The starting design was a nanobody that sat against the HTH iclR-type domain-containing protein from Asticcacaulis, with CDR1 and CDR2 on a helix and CDR3 reaching across to the neighbouring loops.

This was the target: MIKDTDVQTKSVSGSQTLVRGLMIVEAVASGLVTLNDIAERAGLARSTAYRLASTLVEQGYLSVAPRDAGGGGYRLGDKFLRLSQQANGANG

And this was the starting nanobody: EVQLVESGGGVVQPGGSLRLSCAASGFTVSDFNMYWYRQAAGIERELIASITLDGITKYVDSVKGRFTISRDNSENTMYLQMNSLRAEDTGLYYCASLQLVEDDPSGEIYKYWGQGTLVTVSS

Here is the predicted structure of the unmutated complex.
């Protein structure tokens, strides 16, 4: 069994937070909506998932509706649509 | 029931100061991330400051150094101290939180908003 430790942490070079954030986005894209399910899929403590998902909401990659709008939970944010439109570069 | 109530808005001259309050009920302000947004006329709400449950604060560049977010757990209240106010700071200021409903075991998360308090910076 490898410990160390050395390989997993160092070769990912501190991008672990980015990878974890992307795992959260992918979990939401696959249809998971609750913090509990997203945390479980990403292999994160609930508090860690809350912090990362909250940053994604702040940046527009996730969204959360007000309680009165029906159905709670995370959804993909509008920033993905905007980035996709920019990447296609086209109105036609 | 979760409620957020903003207060402290008013009319102030450029260079002046205001302190906004966000009184919370139905949850403890230190258990969740809390936010201040502002909305100028004709524009979508803009996130301007946040404080995490761990107490880490963040600000957008346009307010950094002038605004300070804080909280007082004994009064269950979040604050925004606004100094060196400018005309472009005029708008409705909202507090918000992303949080779980404590009595809902589903783990669903919701965004809660207050009704806003108006800040007008004019000579």
């Amino acid at each position: 069994m490898i410990k160390d430790t050395d390989v997993q942490t160092k070769s990912v070079s501190g991008s672990q937070t980015l990878v974890r954030g992307l795992m959260i986005v992918e979990a939401v894209a696959s249809g998971l909506v609750t913090l509990n399910d997203i945390a479980e899929r990403a292999g994160l403590a609930r508090s860690t998932a809350y912090r990362l998902a909250s940053t994604l909401v702040e940046q527009g990659y996730l969204s959360v509706a007000p309680r009165d709008a029906g159905g709670g939970g995370y959804r993909l944010g509008d920033k993905f649509l905007r980035l996709s439109q920019q990447a296609n570069g086209a109105n036609g | 029931e979760v409620q957020l109530v903003e207060s402290g808005g008013g009319v102030v001259q450029p260079g002046g100061s205001l302190r906004l309050s966000c009184a919370a009920s139905g949850f403890t302000v230190s258990d969740f991330n809390m936010y201040w947004y502002r909305q100028a006329a004709g524009i979508e709400r803009e996130l301007i400051a946040s404080i995490t449950l761990d107490g880490i604060t963040k600000y957008v560049d346009s307010v950094k150094g002038r605004f300070t977010i804080s909280r007082d757990n004994s009064e269950n209240t979040m604050y925004l101290q606004m100094n060196s106010l400018r005309a472009e700071d005029t708008g409705l200021y909202y507090c918000a939180s992303l949080q779980l409903v404590e009595d809902d075991p589903s783990g669903e998360i919701y965004k809660y908003w207050g009704q806003g308090t108006l800040v007008t910076v004019s000579s």

Every structure here was computed rather than measured, and every change in binding reflects how a prediction model rated that variant's interface. Residues are numbered sequentially along each chain, not by an antibody scheme.

On the helix, the binder's Phe32, Asn33, Leu53 and Leu98 gathered around target Tyr50. Its Asp54 formed a salt bridge with target Arg51, while its Tyr35 and Leu47 met target Glu58. Further along CDR3, Ile109 and Lys111 hydrogen-bonded, backbone to backbone, with target Gly73 and Ala65. Each round made a substitution in the best design so far, which I'll call the parent.

The first round changed proline 105 to leucine, in CDR3, and predicted binding stayed about level. Either side chain only grazed target Asn36, so the leucine probably had little to grip. The starting design remained the parent.

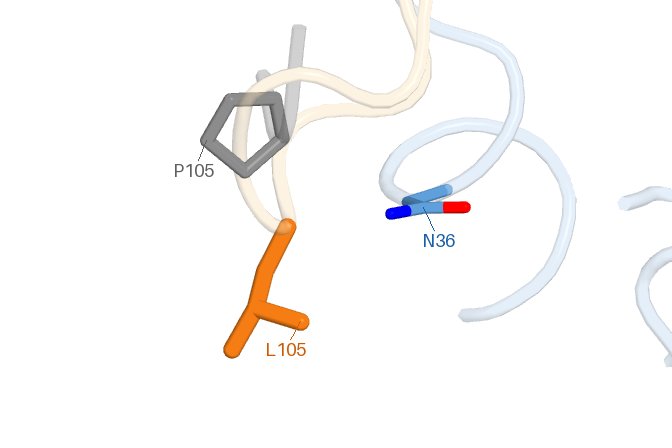
Proline 105 to leucine near target Asn36, with the old binder laid onto the new pose, the old side chain gray, the new one orange and the target residue blue. Throughout, dashed lines are the polar contacts of just the one model drawn; some don't hold up in repeat predictions, and the text doesn't count them.

Leucine 98 to methionine, at the base of CDR3, made no real difference in silico. Both residues lay against target Ser54, Val57 and Val64, with a backbone hydrogen bond to Tyr50. The flexible methionine apparently filled the same space, and the parent was kept.

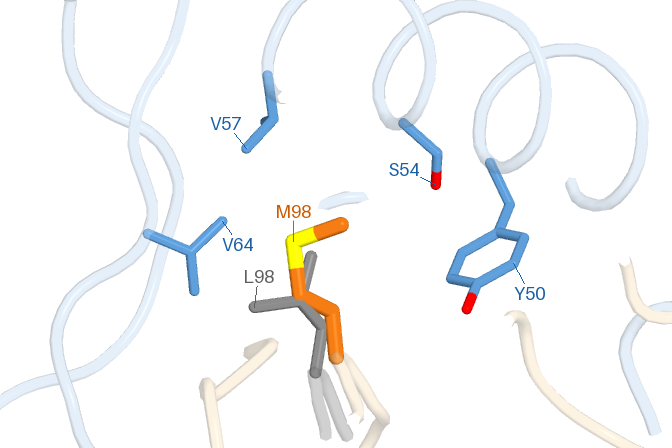
Leucine 98 to methionine, with target Tyr50, Ser54, Val57 and Val64.

Round three took isoleucine 109 to valine, and the variant roughly matched the parent in silico. Valine kept the backbone bond to target Gly73 and the packing against Val64 and Tyr74, but traded packing on Tyr50 and Gly73 for Leu35. This hydrophobic patch seemed to accept a smaller branched residue. Isoleucine stayed.

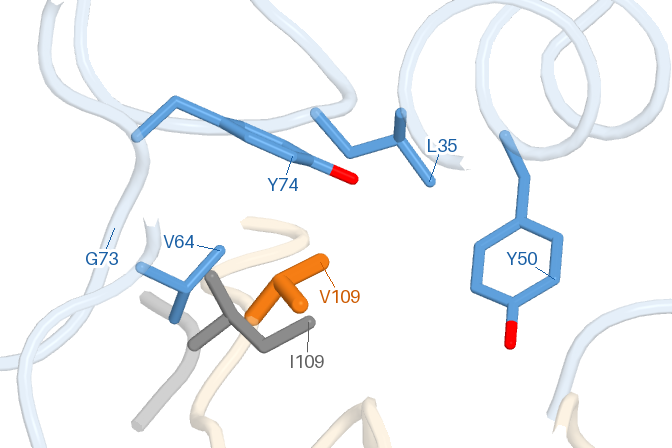
Isoleucine 109 to valine, among target Leu35, Tyr50, Val64, Gly73 and Tyr74.

Serine 106 to threonine, also in CDR3, brought a predicted loss. The serine had only brushed target Thr34 and Asn36, and the variant could not be placed reliably on the target. Such light contacts did not explain the result, and the substitution was dropped.

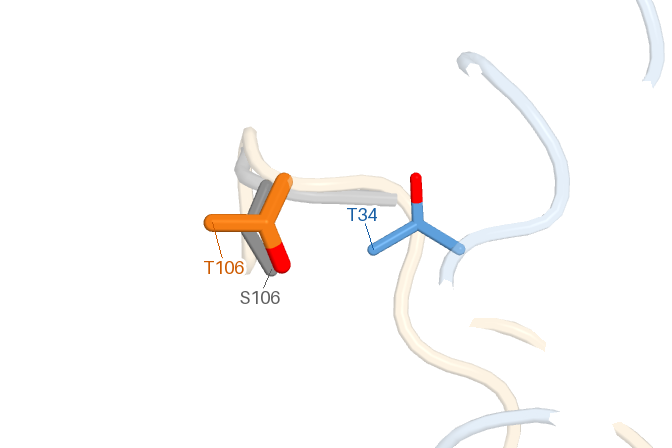
Serine 106 to threonine, beside target Thr34.

With lysine 111 to tyrosine, computed binding hardly moved. The backbone bond to target Ala65 gave way to packing against Val57 and Val64, while the binder's Leu98 lost its own contact with Val57. Those changes may have cancelled out, and the parent stood.

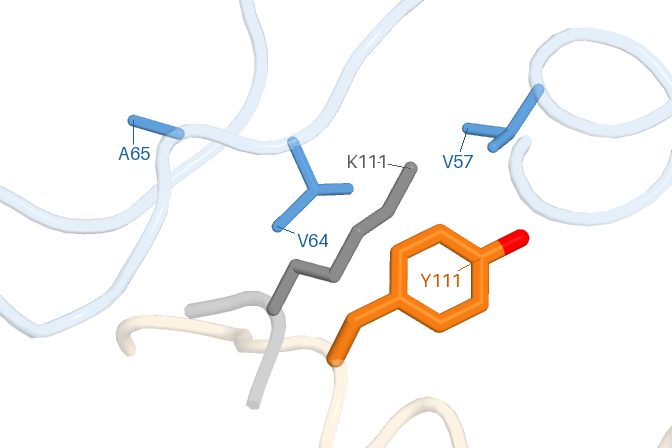
Lysine 111 to tyrosine, with target Val57, Val64 and Ala65.

At the same position, lysine 111 to glycine underperformed in silico and was set aside. No dependable pose emerged. Glycine has no side chain and loosens a backbone, so it may have unsettled the stretch that paired with target Ala65.

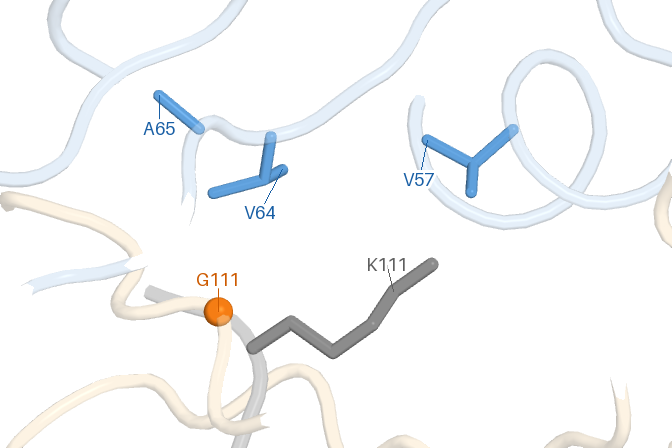
Lysine 111 to glycine, with target Val57, Val64 and Ala65.

Next door, tyrosine 110 to arginine gave a predicted loss. The ring had rested on target Arg67 and Gly72, whereas the variant's placement was uncertain. A positive charge beside Arg67 would plausibly be repelled, and the parent kept its tyrosine.

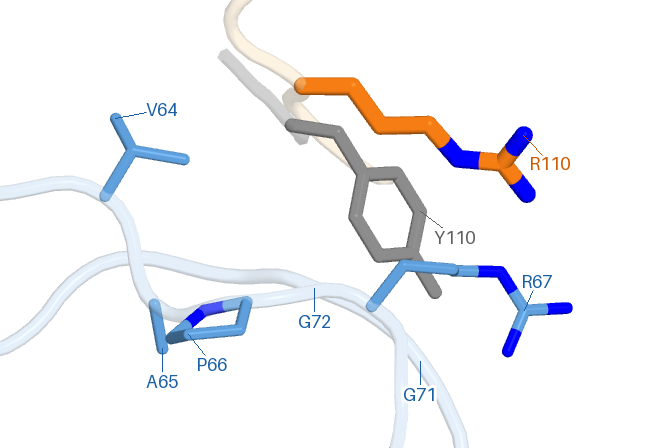
Tyrosine 110 to arginine, with target Val64 through Arg67, Gly71 and Gly72.

Round eight changed leucine 98 to phenylalanine, which underperformed the parent in silico. Leucine had fitted against target Ser54, Val57 and Val64, but this variant found no convincing binding mode. Since methionine had been tolerated, the likely trouble was the width and rigidity of the ring. Leucine was retained.

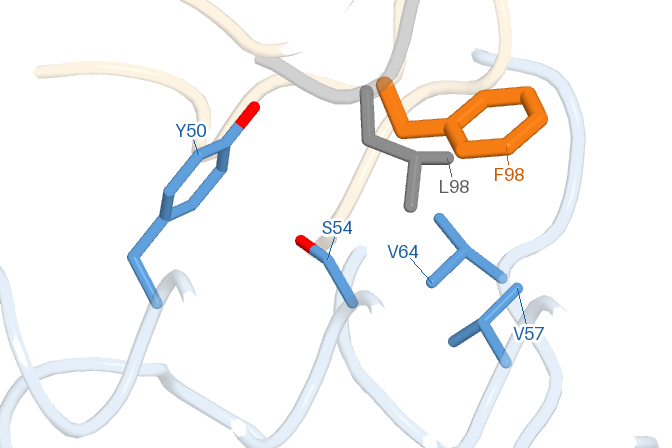
Leucine 98 to phenylalanine, laid onto the earlier design's pose, with target Tyr50, Ser54, Val57 and Val64.

Over in CDR2, aspartate 54 to tyrosine produced a predicted loss. It removed the negative charge that had paired with target Arg51, and the complex could no longer be modelled with confidence. A bulky neutral ring was presumably a poor replacement for that salt bridge, and aspartate stayed.

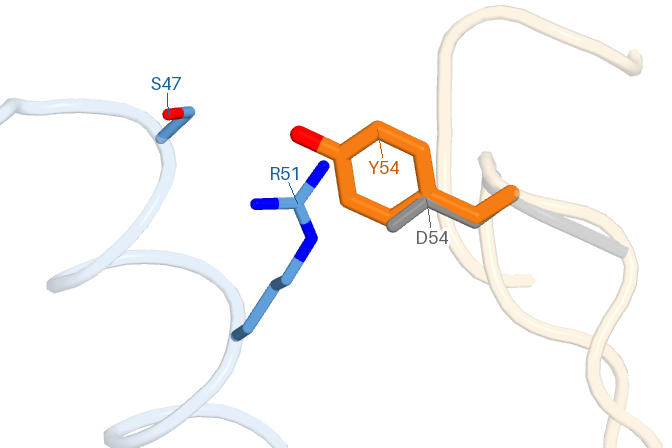
Aspartate 54 to tyrosine, laid onto the earlier design's pose, with target Ser47 and Arg51.

Tyrosine 110 to serine came out about even with the parent in silico. Serine gave up the packing on target Gly72, but still touched Arg67 and hydrogen-bonded to the backbone of Ala65 and Arg67. Nearby CDR3 residues also gained hydrogen bonds to target Asn36 and Gly72. So the ring appeared dispensable, which suggests that arginine's problem lay in what it added. The starting design was still the parent.

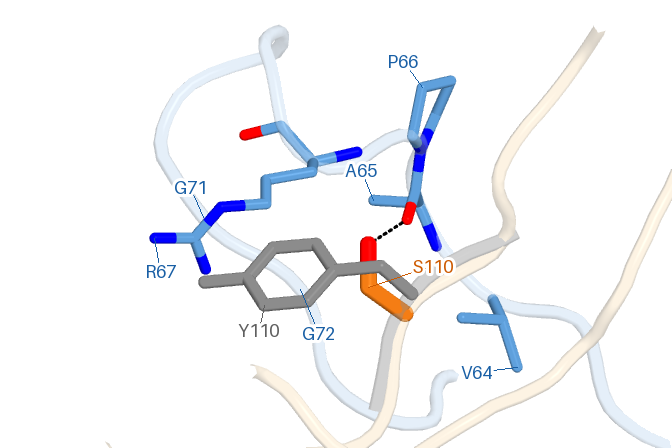
Tyrosine 110 to serine, with target Val64 through Arg67, Gly71 and Gly72.

Round eleven took glutamate 108 to leucine, in CDR3, for a large predicted gain. Glutamate had lain against target Gly72, while leucine settled against Thr34 in another loop. Its binder neighbour Ile109 picked up target Leu35 and stopped packing on Gly73, though their backbone bond held. A charged group is costly to pull out of water without a partner, so leucine may have better suited these uncharged loop residues. This variant became the parent.

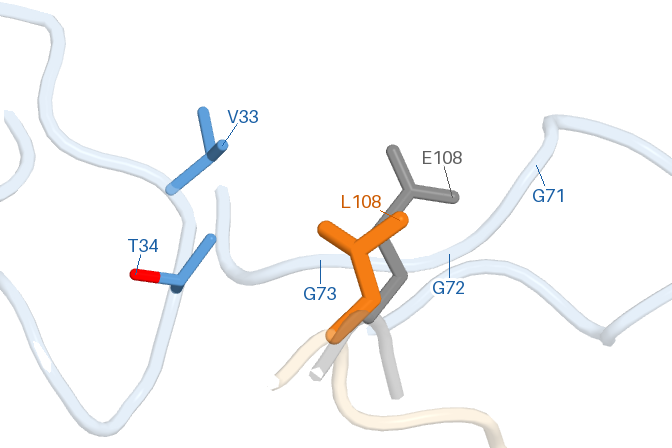
Glutamate 108 to leucine, with target Val33, Thr34 and Gly71 through Gly73.

On that background, isoleucine 109 to histidine caused a large predicted loss. Isoleucine had nestled among target Leu35, Tyr50, Val64 and Tyr74, and with histidine there was no trustworthy pose. Recall that valine had been tolerated in the earlier parent. A flat, polar ring probably fitted poorly where branched hydrocarbons had been comfortable, and it was discarded.

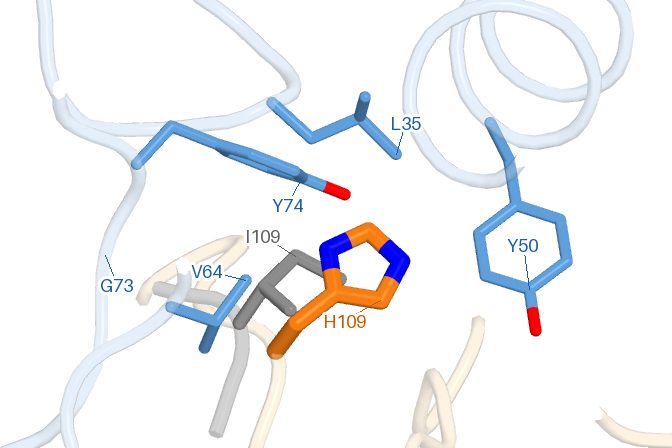
Isoleucine 109 to histidine, among target Leu35, Tyr50, Val64, Gly73 and Tyr74.

Lysine 111 to isoleucine outperformed the parent in silico. In this parent, lysine had touched target Val64 and made backbone bonds with Ala65 and Arg67. Isoleucine instead packed along Val64, Ala65 and Pro66, while the binder's Tyr112 lost contact with Arg67. Taken with the earlier tyrosine and glycine variants, this suggested that the nonpolar stretch preferred a compact hydrophobic side chain. Ile111 was carried forward alongside Leu108.

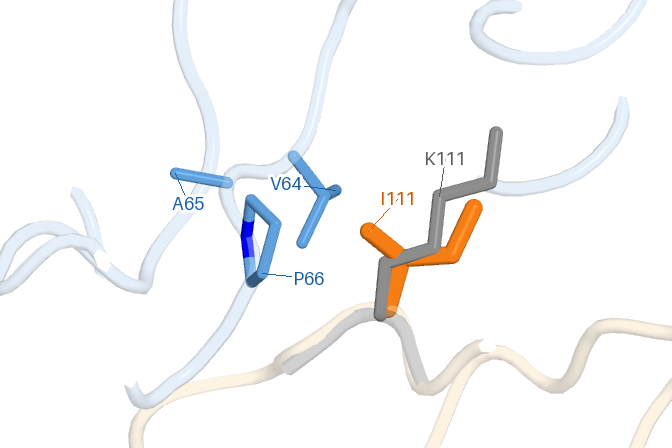
Lysine 111 to isoleucine, with target Val64, Ala65 and Pro66.

Valine 101 to proline, earlier in CDR3, yielded a predicted gain. Both residues merely skimmed target Arg67, so direct contact offered little explanation. The binder's Tyr112, however, regained its packing on Arg67 and hydrogen-bonded to it. Proline restricts the backbone and may have steadied the loop in a helpful shape. It joined the parent.

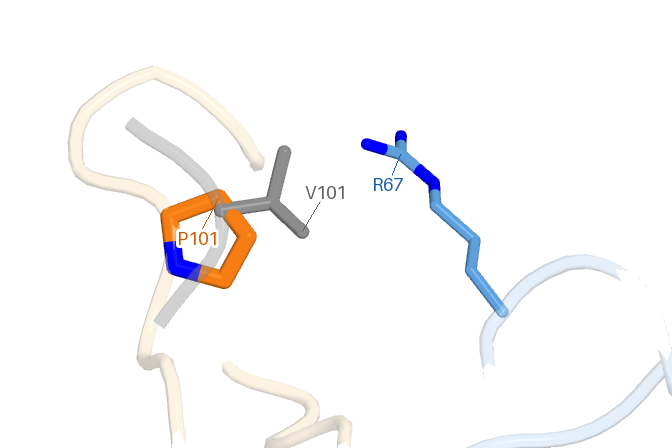
Valine 101 to proline, near target Arg67.

Changing glycine 107 to tyrosine led to a predicted loss. Glycine had lightly touched target Thr34 and Leu35, whereas tyrosine, for all its size, only grazed Thr34. The binder's Tyr112 also lost its hydrogen bond and packing with target Arg67. Perhaps CDR3 needed glycine's backbone freedom here, and the parent kept it.

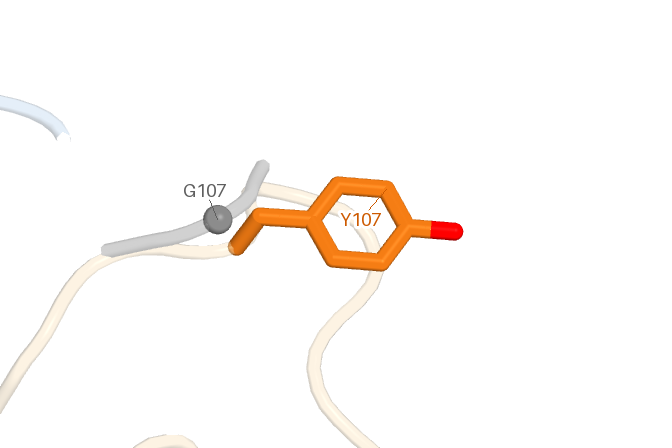
Glycine 107 to tyrosine, with no target residue close enough to be drawn.

Serine 106 to aspartate left predicted binding essentially unchanged. Each residue made only glancing contact with target Thr34, which did not explain why aspartate was tolerated when threonine, in the earlier parent, had not been. Serine remained.

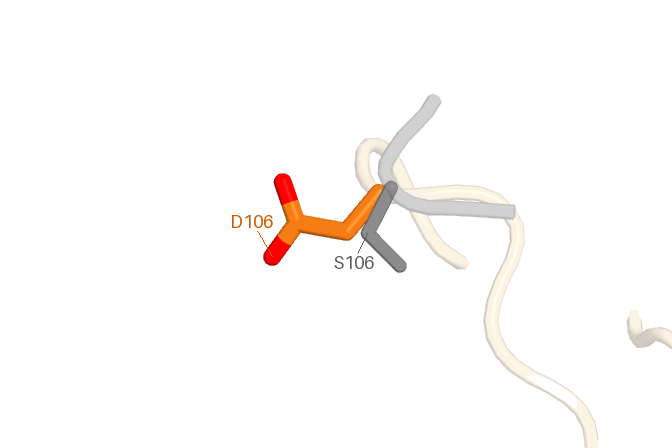
Serine 106 to aspartate, with no target residue near enough to be shown.

The best design overall therefore combined glutamate 108 to leucine, lysine 111 to isoleucine and valine 101 to proline. It far outperformed the start in silico, and its interface was predicted with confidence. In that model, Leu108 rested on target Gly72 rather than Thr34, Ile111 made the backbone bond to target Ala65, and the binder's Lys58 formed a salt bridge with target Glu58.

This was its sequence: EVQLVESGGGVVQPGGSLRLSCAASGFTVSDFNMYWYRQAAGIERELIASITLDGITKYVDSVKGRFTISRDNSENTMYLQMNSLRAEDTGLYYCASLQLPEDDPSGLIYIYWGQGTLVTVSS

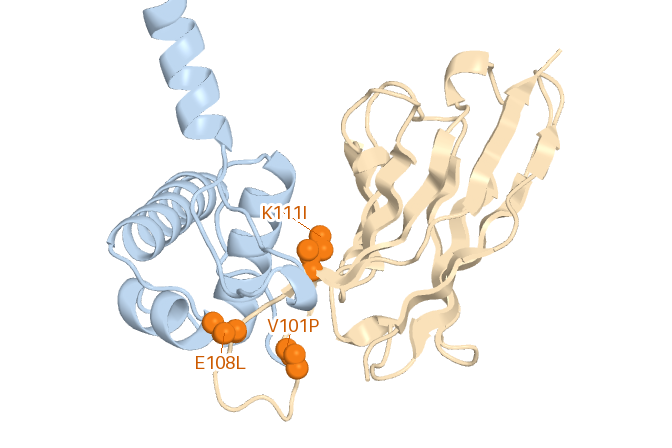
The whole final complex, with the target pale blue, the binder pale orange and the side chains that differ from the start as orange spheres.

So what does this target want from a binder? On its helix, the favored models surrounded Tyr50, met Glu58 with binder Tyr35, Leu47 and Lys58, and answered Arg51 with an acidic residue at binder position 54. In CDR3, the predictions favored nonaromatic hydrophobic side chains: leucine or methionine at 98, leucine at 108, isoleucine or valine at 109, and isoleucine at 111, with the backbone paired to target Gly73 and Ala65. They also favored proline at 101 and glycine at 107, possibly for loop shape, with Tyr112 against target Arg67. Binder position 110 accepted tyrosine or serine, and 105 accepted proline or leucine.

As for what to avoid, the predictions went against aromatic rings at binder positions 54, 98 and 107, threonine at 106, arginine at 110, glycine at 111 and, most strongly, histidine at 109, in the middle of the hydrophobic patch.